User: The target is UPF0235 protein EU538_03895 from a Thorarchaeota archaeon.

Target sequence: MIDEAIWKGDAGTFVRVVVKTQSREEELIAGVLPRFVEINLHSPARKGKANKELLKRFSDVVGCMMSEIAIASGHKSPEKILLIAGRDAEEIREILLENV

Starting nanobody binder: QVQLQESGGGLVQAGGSLRLSCAASERNDNLSLMGWFRQGPGKEREFAAAISWSEGDTYYADSVKGRFTISRDNDKNTVYLQMNSLKPDDTAVYYCAAIVDVRLPGSPPLPIYDYWGQGTQVTVSS

Backbone model:
């Protein structure tokens, strides 16, 4: 059972996130906690708007193309798991921590 | 436990088409994402395409956008990759991958497992 925020699988690096929609906070990353990364999104949680913003802004932060990131789980939930194809977990952890 | 079986690979001329299939050996209500990775000669394995199981959202690597189309048949636990306008650079072993998300009542999403097929060879001749 995986209870980490960031871990490596064969497909790439997985990141467990908890998303707050309609946030007024400018910074995407609110915190990197042991079991999840807190995320602020401006968009509402409707018609995939929050998911699109999440993928765009998260890819910008970690320095990958949007084509390299997917929502692996939790499309309709504030609790999601992202897959970043081909990246190393420790690298991603360092980047997220630098952008809190 | 999920076992994945790819089929549909083969030899094709540049400009041609192939359709890959990947069937999961068991029904798994927690199937979340299925897709395809590929590894060309002397290259690292790279993402090609994926589809979310419940929403049908599709994800494509830039190198295949517009040429490849991923689709699913939820009743058969099967994904398909329609590959059109094939190029020699598309030559690779194509691996099916599946991600299973186990959800327990009253719990947040828990472990994600990624499962892999054995791969199917696609060769595009010039």
């Amino acid at each position: 059972m995986i209870d980490e925020a960031i871990w490596k699988g064969d497909a790439g690096t997985f990141v467990r996130v908890v998303v707050k929609t309609q946030s007024r906070e400018e910074e995407l990353i609110a915190g990197v906690l042991p079991r999840f990364v807190e995320i602020n999104l401006h968009s509402p949680a409707r018609k995939g708007k929050a998911n699109k913003e999440l993928l765009k802004r998260f890819s910008d932060v970690v320095g990958c193309m949007m084509s390299e990131i997917a929502i692996a789980s939790g499309h309709k939930s504030p609790e999601k798991i992202l897959l970043i194809a081909g990246r190393d977990a420790e690298e991603i952890r360092e980047i997220l921590l630098e952008n809190v | 436990q999920v076992q994945l079986q790819e089929s549909g690979g083969g030899l094709v001329q540049a400009g041609g088409s192939l359709r890959l299939s990947c069937a999961a050996s068991e029904r798994n209500d927690n199937l979340s994402l299925m897709g395809w990775f590929r590894q060309g000669p002397g290259k690292e394995r790279e993402f090609a395409a994926a589809i979310s199981w419940s929403e049908g959202d599709t994800y494509y690597a830039d190198s295949v956008k517009g040429r490849f189309t991923i689709s699913r048949d939820n009743d058969k636990n099967t994904v398909y990759l329609q590959m059109n306008s094939l190029k020699p650079d598309d030559t690779a072993v194509y691996y099916c991958a599946a991600i299973v998300d186990v959800r327990l009542p009253g719990s947040p999403p828990l472990p994600i497992y990624d499962y892999w097929g054995q791969g199917t060879q696609v060769t595009v001749s010039s």

All structures and changes in binding here are predictions, not measurements.

True or false: Tyr59→Thr with Pro111→Trp would cost the binder some of its binding.

Reply: True, the predicted loss is large. Binder Tyr59 in CDR2 originally rests against target Ala70 and hydrogen-bonds to His75, while Pro111 in CDR3 touches target Met1. Threonine may be too short, or tryptophan too bulky, but the variant has no reliable pose and the mutations cannot be separated. The starting design remains the running best.

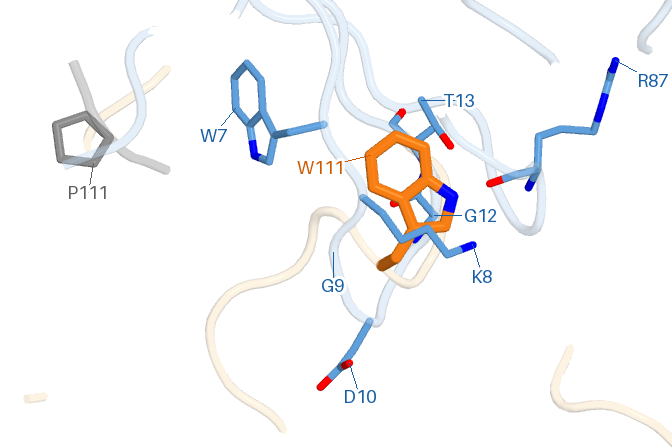
Pro111→Trp is overlaid on the earlier pose near target Trp7, Gly9 and Asp10, with the old side chain gray, the new one orange and target residues blue. The close-ups each come from a single predicted structure, whose polar contacts are dashed; the text follows the consensus of the predictions, so the two can differ.

User: What are Tyr59→Ile and Ile99→Val likely to do to binding?

Reply: Likely diminish it. Isoleucine cannot make the tyrosine's hydrogen bond to target His75, and valine shortens the CDR3 side chain that meets target Phe14. Either could matter, though the variant's placement is too uncertain to tell.

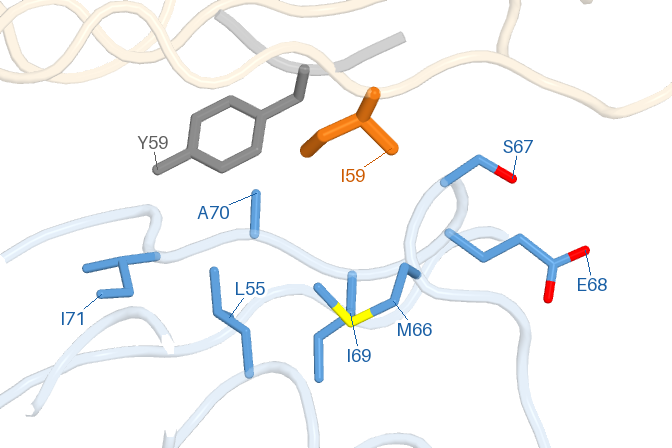
Tyr59→Ile is shown with target Ile69, Ala70 and Ile71.

User: Report the expected binding outcome of Glu55→Gln relative to the running best.

Reply: Likely impaired. Glu55 in the binder's CDR2 lies against target His75 and Lys76. Glutamine is similar in size but neutral, so it may forfeit attraction to the lysine. No dependable pose is available to confirm that.

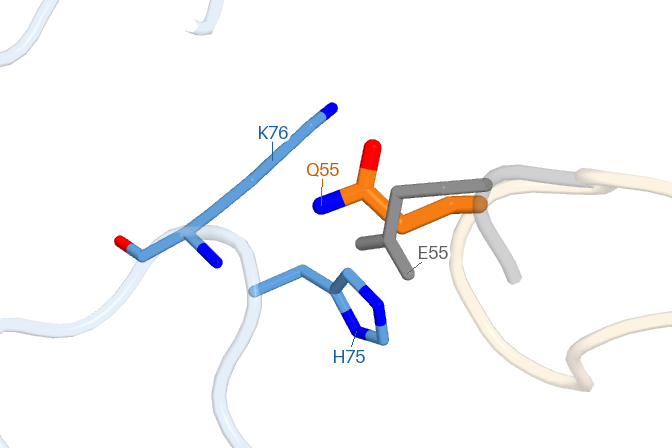
Glu55→Gln appears beside target His75 and Lys76.

User: True or false: Pro111→Arg would weaken binding.

Reply: False; a large gain is predicted, and this becomes the running best. The new residue's own contacts do not explain it: arginine gives up target Met1 and sits near the similarly charged Arg16. Elsewhere, binder Pro108 now meets target Arg16 and binder Leu110 settles against target Ser73 and Ile81, although binder Asp114 loses its hydrogen bond to the target's Asp10 backbone. Replacing a rigid proline may let CDR3 rearrange.

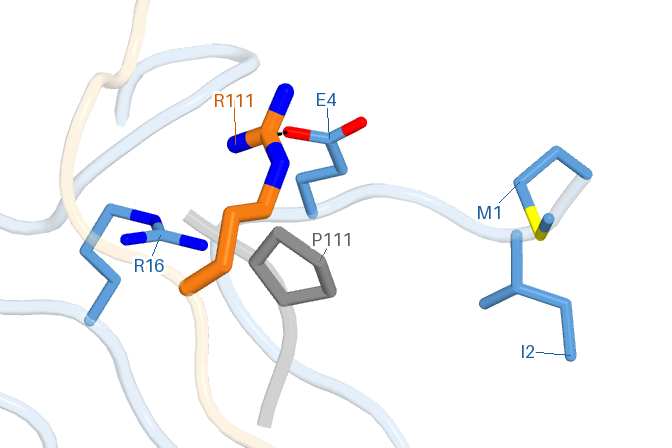
Pro111→Arg is shown with target Met1, Ile2, Glu4 and Arg16.

User: What's Ser54→Asp likely to do to binding?

Reply: Likely reduce it. Neither residue at this CDR2 position steadily touches the target, yet neighboring Glu55 loses its salt bridge to target Lys76, and contacts with target Met65 and Arg16 disappear. The added charge may disturb the loop indirectly.

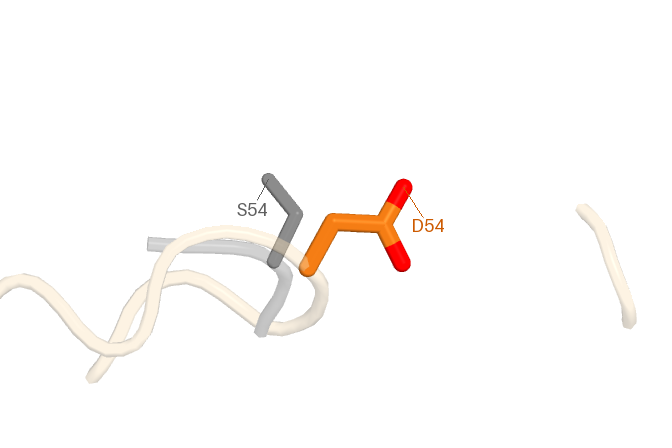
Ser54→Asp is shown with no target residue near enough to draw.

User: How is Leu110→Arg expected to compare with the running best?

Reply: Binding is likely much impaired. Arginine keeps the backbone hydrogen bond to target Arg16 and the contact with Ile81, and hydrogen-bonds to Ser73, but no longer lies against Glu79. Binder Ile99 also leaves target Phe14 and Ala72, and binder Pro108 leaves target Arg16. The new polar bond seems a poor trade for packing across CDR3.

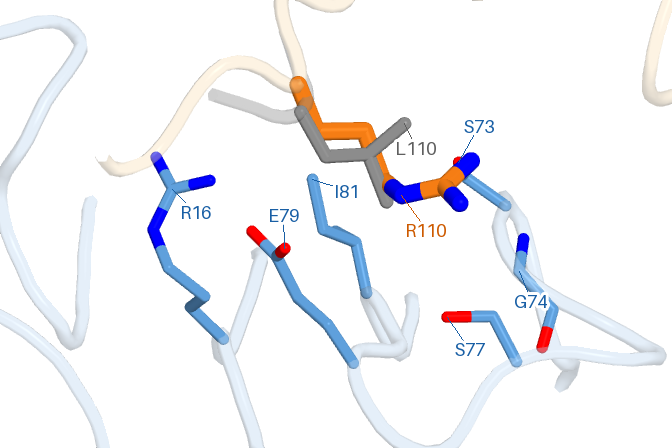
Leu110→Arg appears among target Arg16, Ser73, Glu79 and Ile81.

User: True or false: Asp101→Ser with Arg111→Pro would cost some binding.

Reply: True, the modelled loss is large. Binder Asp101 in CDR3 nestles against target Ser73 and hydrogen-bonds to it, whereas the shorter serine only grazes it. The restored proline touches target Ile2, and binder Asp114 gains bonds to the target backbone, but CDR3 contacts with target Ala72, Arg16 and Glu79 go. Neither mutation can be blamed alone.

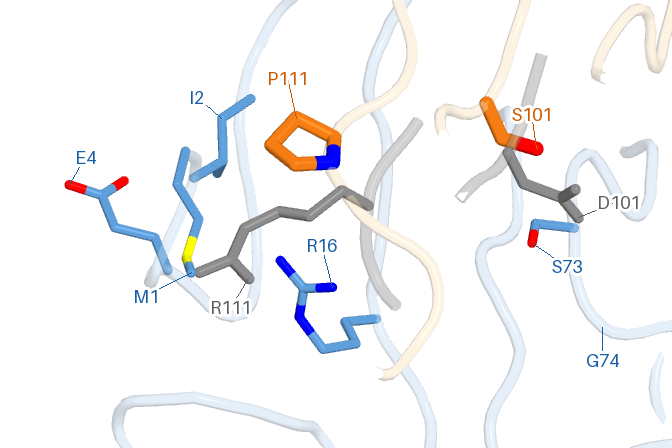
Arg111→Pro and Asp101→Ser are shown with target Ile2, Arg16 and Ser73.

User: Report the expected outcome of Asp101→Ala with Asp114→Thr.

Reply: Likely impaired relative to the running best. Binder Thr114 touches target Asp10 without the former charge repulsion, but Ala101 has no side-chain group to hydrogen-bond with target Ser73. CDR3 also loses packing against target Phe14, Ala72 and Arg16. These losses apparently outweigh any electrostatic relief.

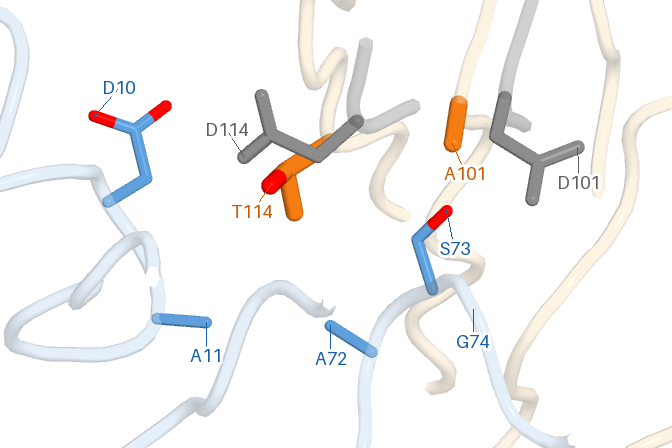
Asp101→Ala and Asp114→Thr appear with target Asp10, Ala11, Ala72 and Ser73.

User: What are Arg111→Pro and Asp114→Glu likely to do to binding?

Reply: Likely enhance it, and this variant becomes the running best. Binder Pro111 returns to target Met1, removing a positive charge near Arg16. Glu114 remains close to the negative target Asp10, but now fits against Gly9, Asp10 and Phe14 and hydrogen-bonds to the backbone of Asp10 and Ala11. Its extra methylene plausibly supplies the reach. Elsewhere, contacts form with target Ser73, His75 and Lys76, while others with Ala85, Met65 and Ala72 lapse.

Since position 111 is back to its original proline, Glu114 is the only mutation carried forward.

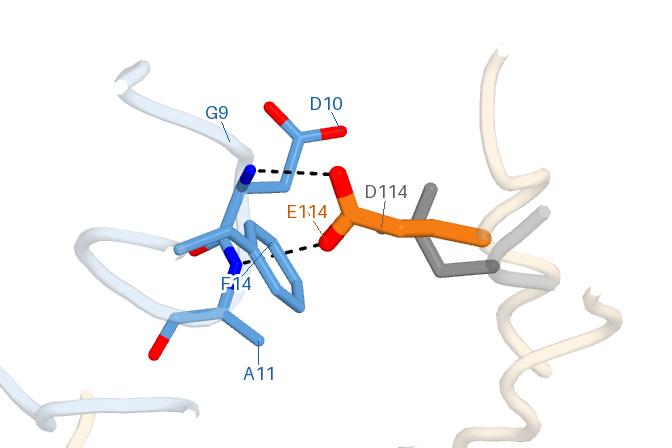
Asp114→Glu is shown with target Gly9, Asp10, Ala11 and Phe14.

User: True or false: Pro108→Leu would loosen the binder's hold.

Reply: True, binding is predicted to fall. This CDR3 proline touches target Met1, while leucine finds no lasting partner. Contacts appear with target Ala85 and Ile81, but binder Tyr59 loses its bond to target His75, and packing at Ser73 and Lys76 recedes. The proline ring may help hold the loop in shape.

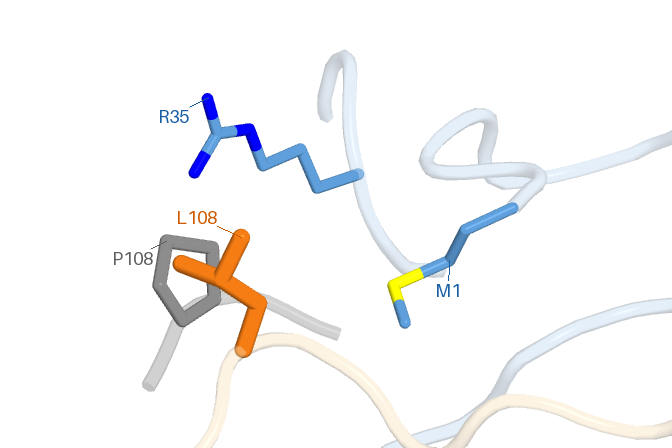
Pro108→Leu appears with target Met1 and Arg35.

User: Give the expected outcome of Leu110→Arg with Glu114→Ile against the running best.

Reply: Likely far weaker binding. Binder Ile114 still touches target Phe14, but its hydrocarbon side chain cannot replace glutamate's bonds to the Asp10 and Ala11 backbone. Arg110 only brushes the target, losing the backbone bond to target Arg16. Both mutations may contribute, and new contacts at target Met65, Ser67 and Ala85 do not compensate.

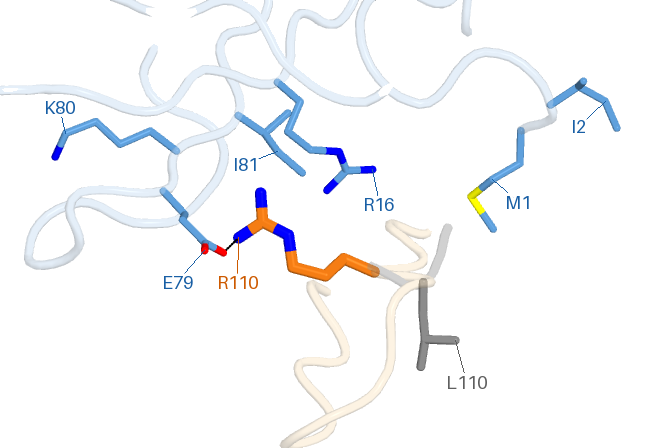
Leu110→Arg is shown near target Arg16, Glu79, Lys80 and Ile81.

User: True or false: Ile99→Val with Arg103→Gln would sacrifice some binding.

Reply: True, a steep drop is expected. Arg103 in the binder's CDR3 hydrogen-bonds to target Ser73, Ser77 and the Glu79 backbone; glutamine, shorter and with fewer donors, retains only Ser73. Binder Val99 loses target Phe14 and merely skims Ala72. Reach probably matters at both sites, though their shares are unknown.

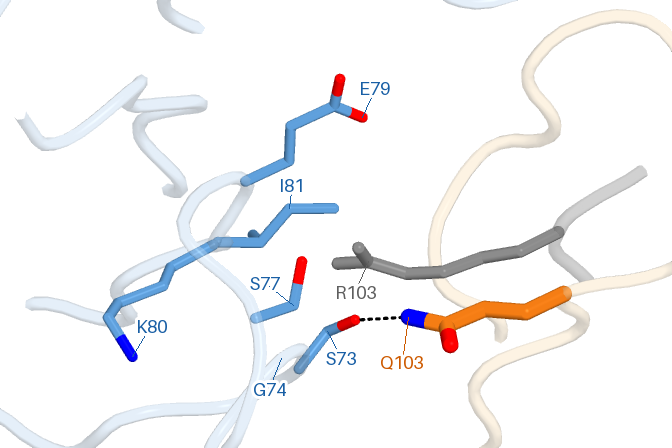
Arg103→Gln appears with target Ser73, Ser77 and Glu79.

User: What would Pro109→Gly with Ile112→Ser likely do to binding?

Reply: Likely diminish it greatly. Binder Pro109 lies against target Ile2 and Arg16 and pairs its backbone with that of Ile2, while glycine hardly reaches Arg16. Binder Ile112 meets the aromatic target residues Trp7 and Phe14, both of which serine abandons. A floppier CDR3 with less hydrophobic surface could explain the result.

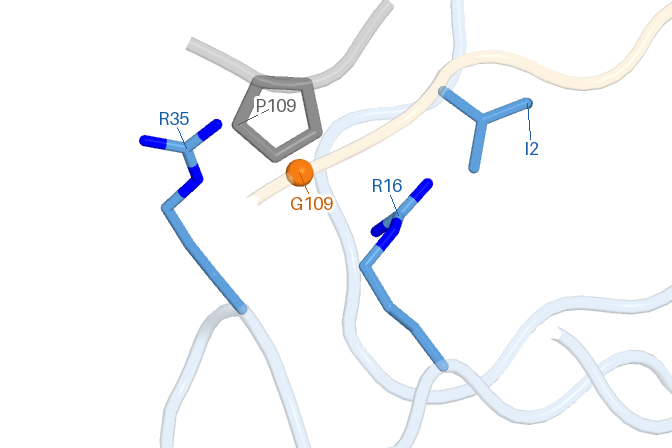
Pro109→Gly is shown with target Ile2, Arg16 and Arg35.

User: Report the expected outcome of Ile112→Tyr relative to the running best.

Reply: Likely much impaired. Local contacts do not account for this, since tyrosine keeps target Trp7 and Phe14 and adds Ile81. Farther away, the binder's CDR1 and CDR2 lose interactions with target Ser73, His75 and Lys76 as others form at Ser67, Ile69 and Ala85. The larger ring may change how the binder seats.

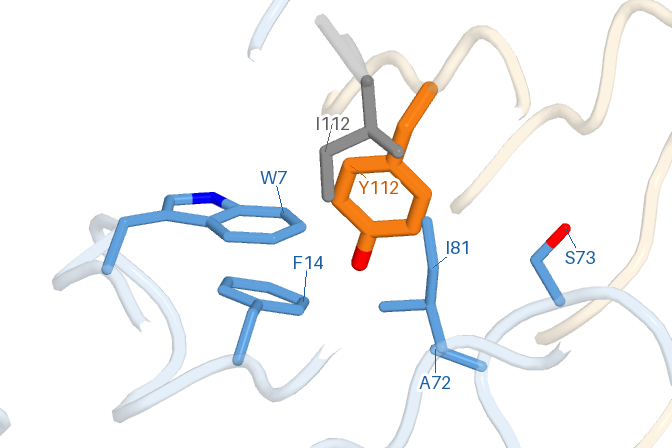
Ile112→Tyr appears among target Trp7, Phe14 and Ile81.

User: True or false: Ser32→Arg with Tyr59→Arg would cost some binding.

Reply: True, a loss is predicted. Ser32 in the binder's CDR1 hydrogen-bonds to the target's Ala72 backbone and touches Ser73, whereas arginine only grazes Ala72. Binder Arg59 reaches target Ser67 and the Ile69 backbone, surrendering tyrosine's contact with Ala70 and bonds to Ile71 and His75. The salt bridge to target Lys76 also breaks. Together, these long, charged side chains seem ill suited to this strand.

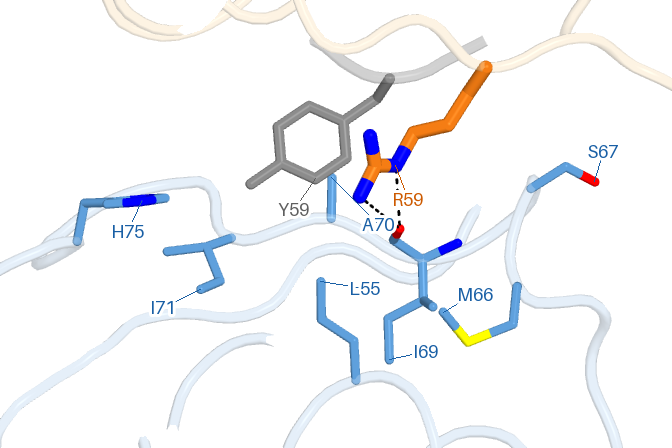
Tyr59→Arg is shown with target Ser67, Ile69, Ala70, Ile71 and His75.

User: What are Ser52→Leu and Pro108→Tyr likely to do to binding?

Reply: Likely weaken it sharply. Leu52 in CDR2 touches target His75 as serine does, while binder Tyr108 meets target Arg35 instead of Met1. Packing against target Ala72, Ser73 and Lys76 is lost elsewhere, suggesting that added bulk at one or both sites displaces the loops.

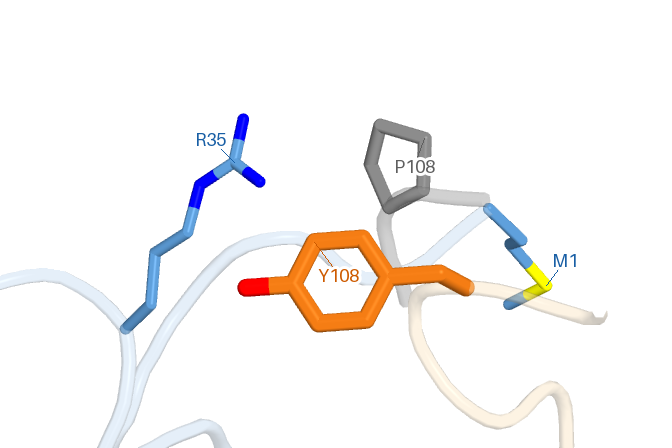
Pro108→Tyr appears with target Met1 and Arg35.

User: How is Tyr59→Asp with Pro111→Leu expected to fare against the running best?

Reply: Binding is likely far weaker. Binder Leu111 preserves the contact with target Met1, but Asp59 makes only glancing contacts and loses the bonds to target Ile71 and His75. The binder shifts, breaking hydrogen bonds from its Asp62 to target Ser67 and its Arg103 to target Ser73. Losing tyrosine is a plausible cause, though it is not isolated.

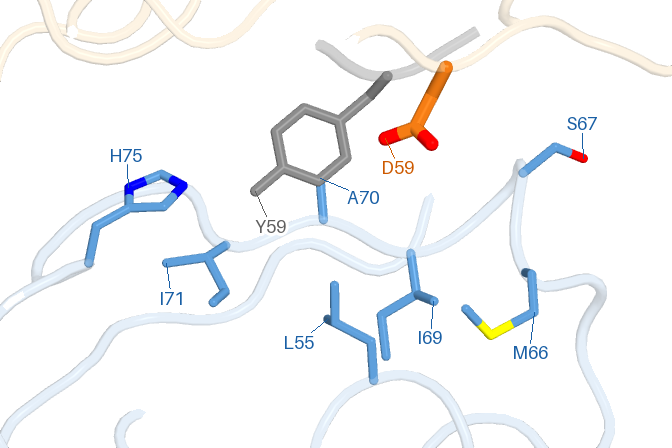
Tyr59→Asp is shown near target Ser67, Ile69, Ala70 and His75.

User: Which design comes out best overall?

Reply: The one carrying Asp114→Glu alone, which is predicted to bind far better than the start.

Final sequence: QVQLQESGGGLVQAGGSLRLSCAASERNDNLSLMGWFRQGPGKEREFAAAISWSEGDTYYADSVKGRFTISRDNDKNTVYLQMNSLKPDDTAVYYCAAIVDVRLPGSPPLPIYEYWGQGTQVTVSS

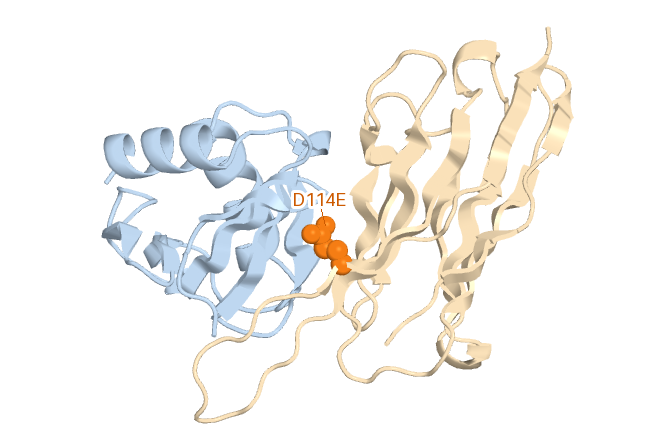
The whole final complex shows the target in pale blue, the binder in pale orange and the Asp114→Glu side chain as orange spheres.

User: What does this target want from a binder?

Reply: The predictions favor glutamate at binder position 114, long enough to touch target Phe14 while bonding to the Asp10 and Ala11 backbone, despite the nearby like charge. They also favor medium-sized aliphatic side chains, Ile99 and Ile112, against target Phe14, and prolines at 108 and 109 beside the target's N-terminus.

Along the target's stretch from Ala70 to Glu79, the preferred binder partners are small Ser32, aromatic and hydrogen-bonding Tyr59, Asp101 and long Arg103, with negative Glu55 facing target Lys76. Support for Ser32, Tyr59, Ile99, Asp101, Arg103 and Pro109 is less direct, as it comes from paired mutations.

The single mutations argue against neutralizing binder Glu55 or placing aspartate at 54, leucine at 108, arginine at 110 or tyrosine at 112. Overall, the predictions favor keeping the loops seated together over gaining one local contact at the expense of others.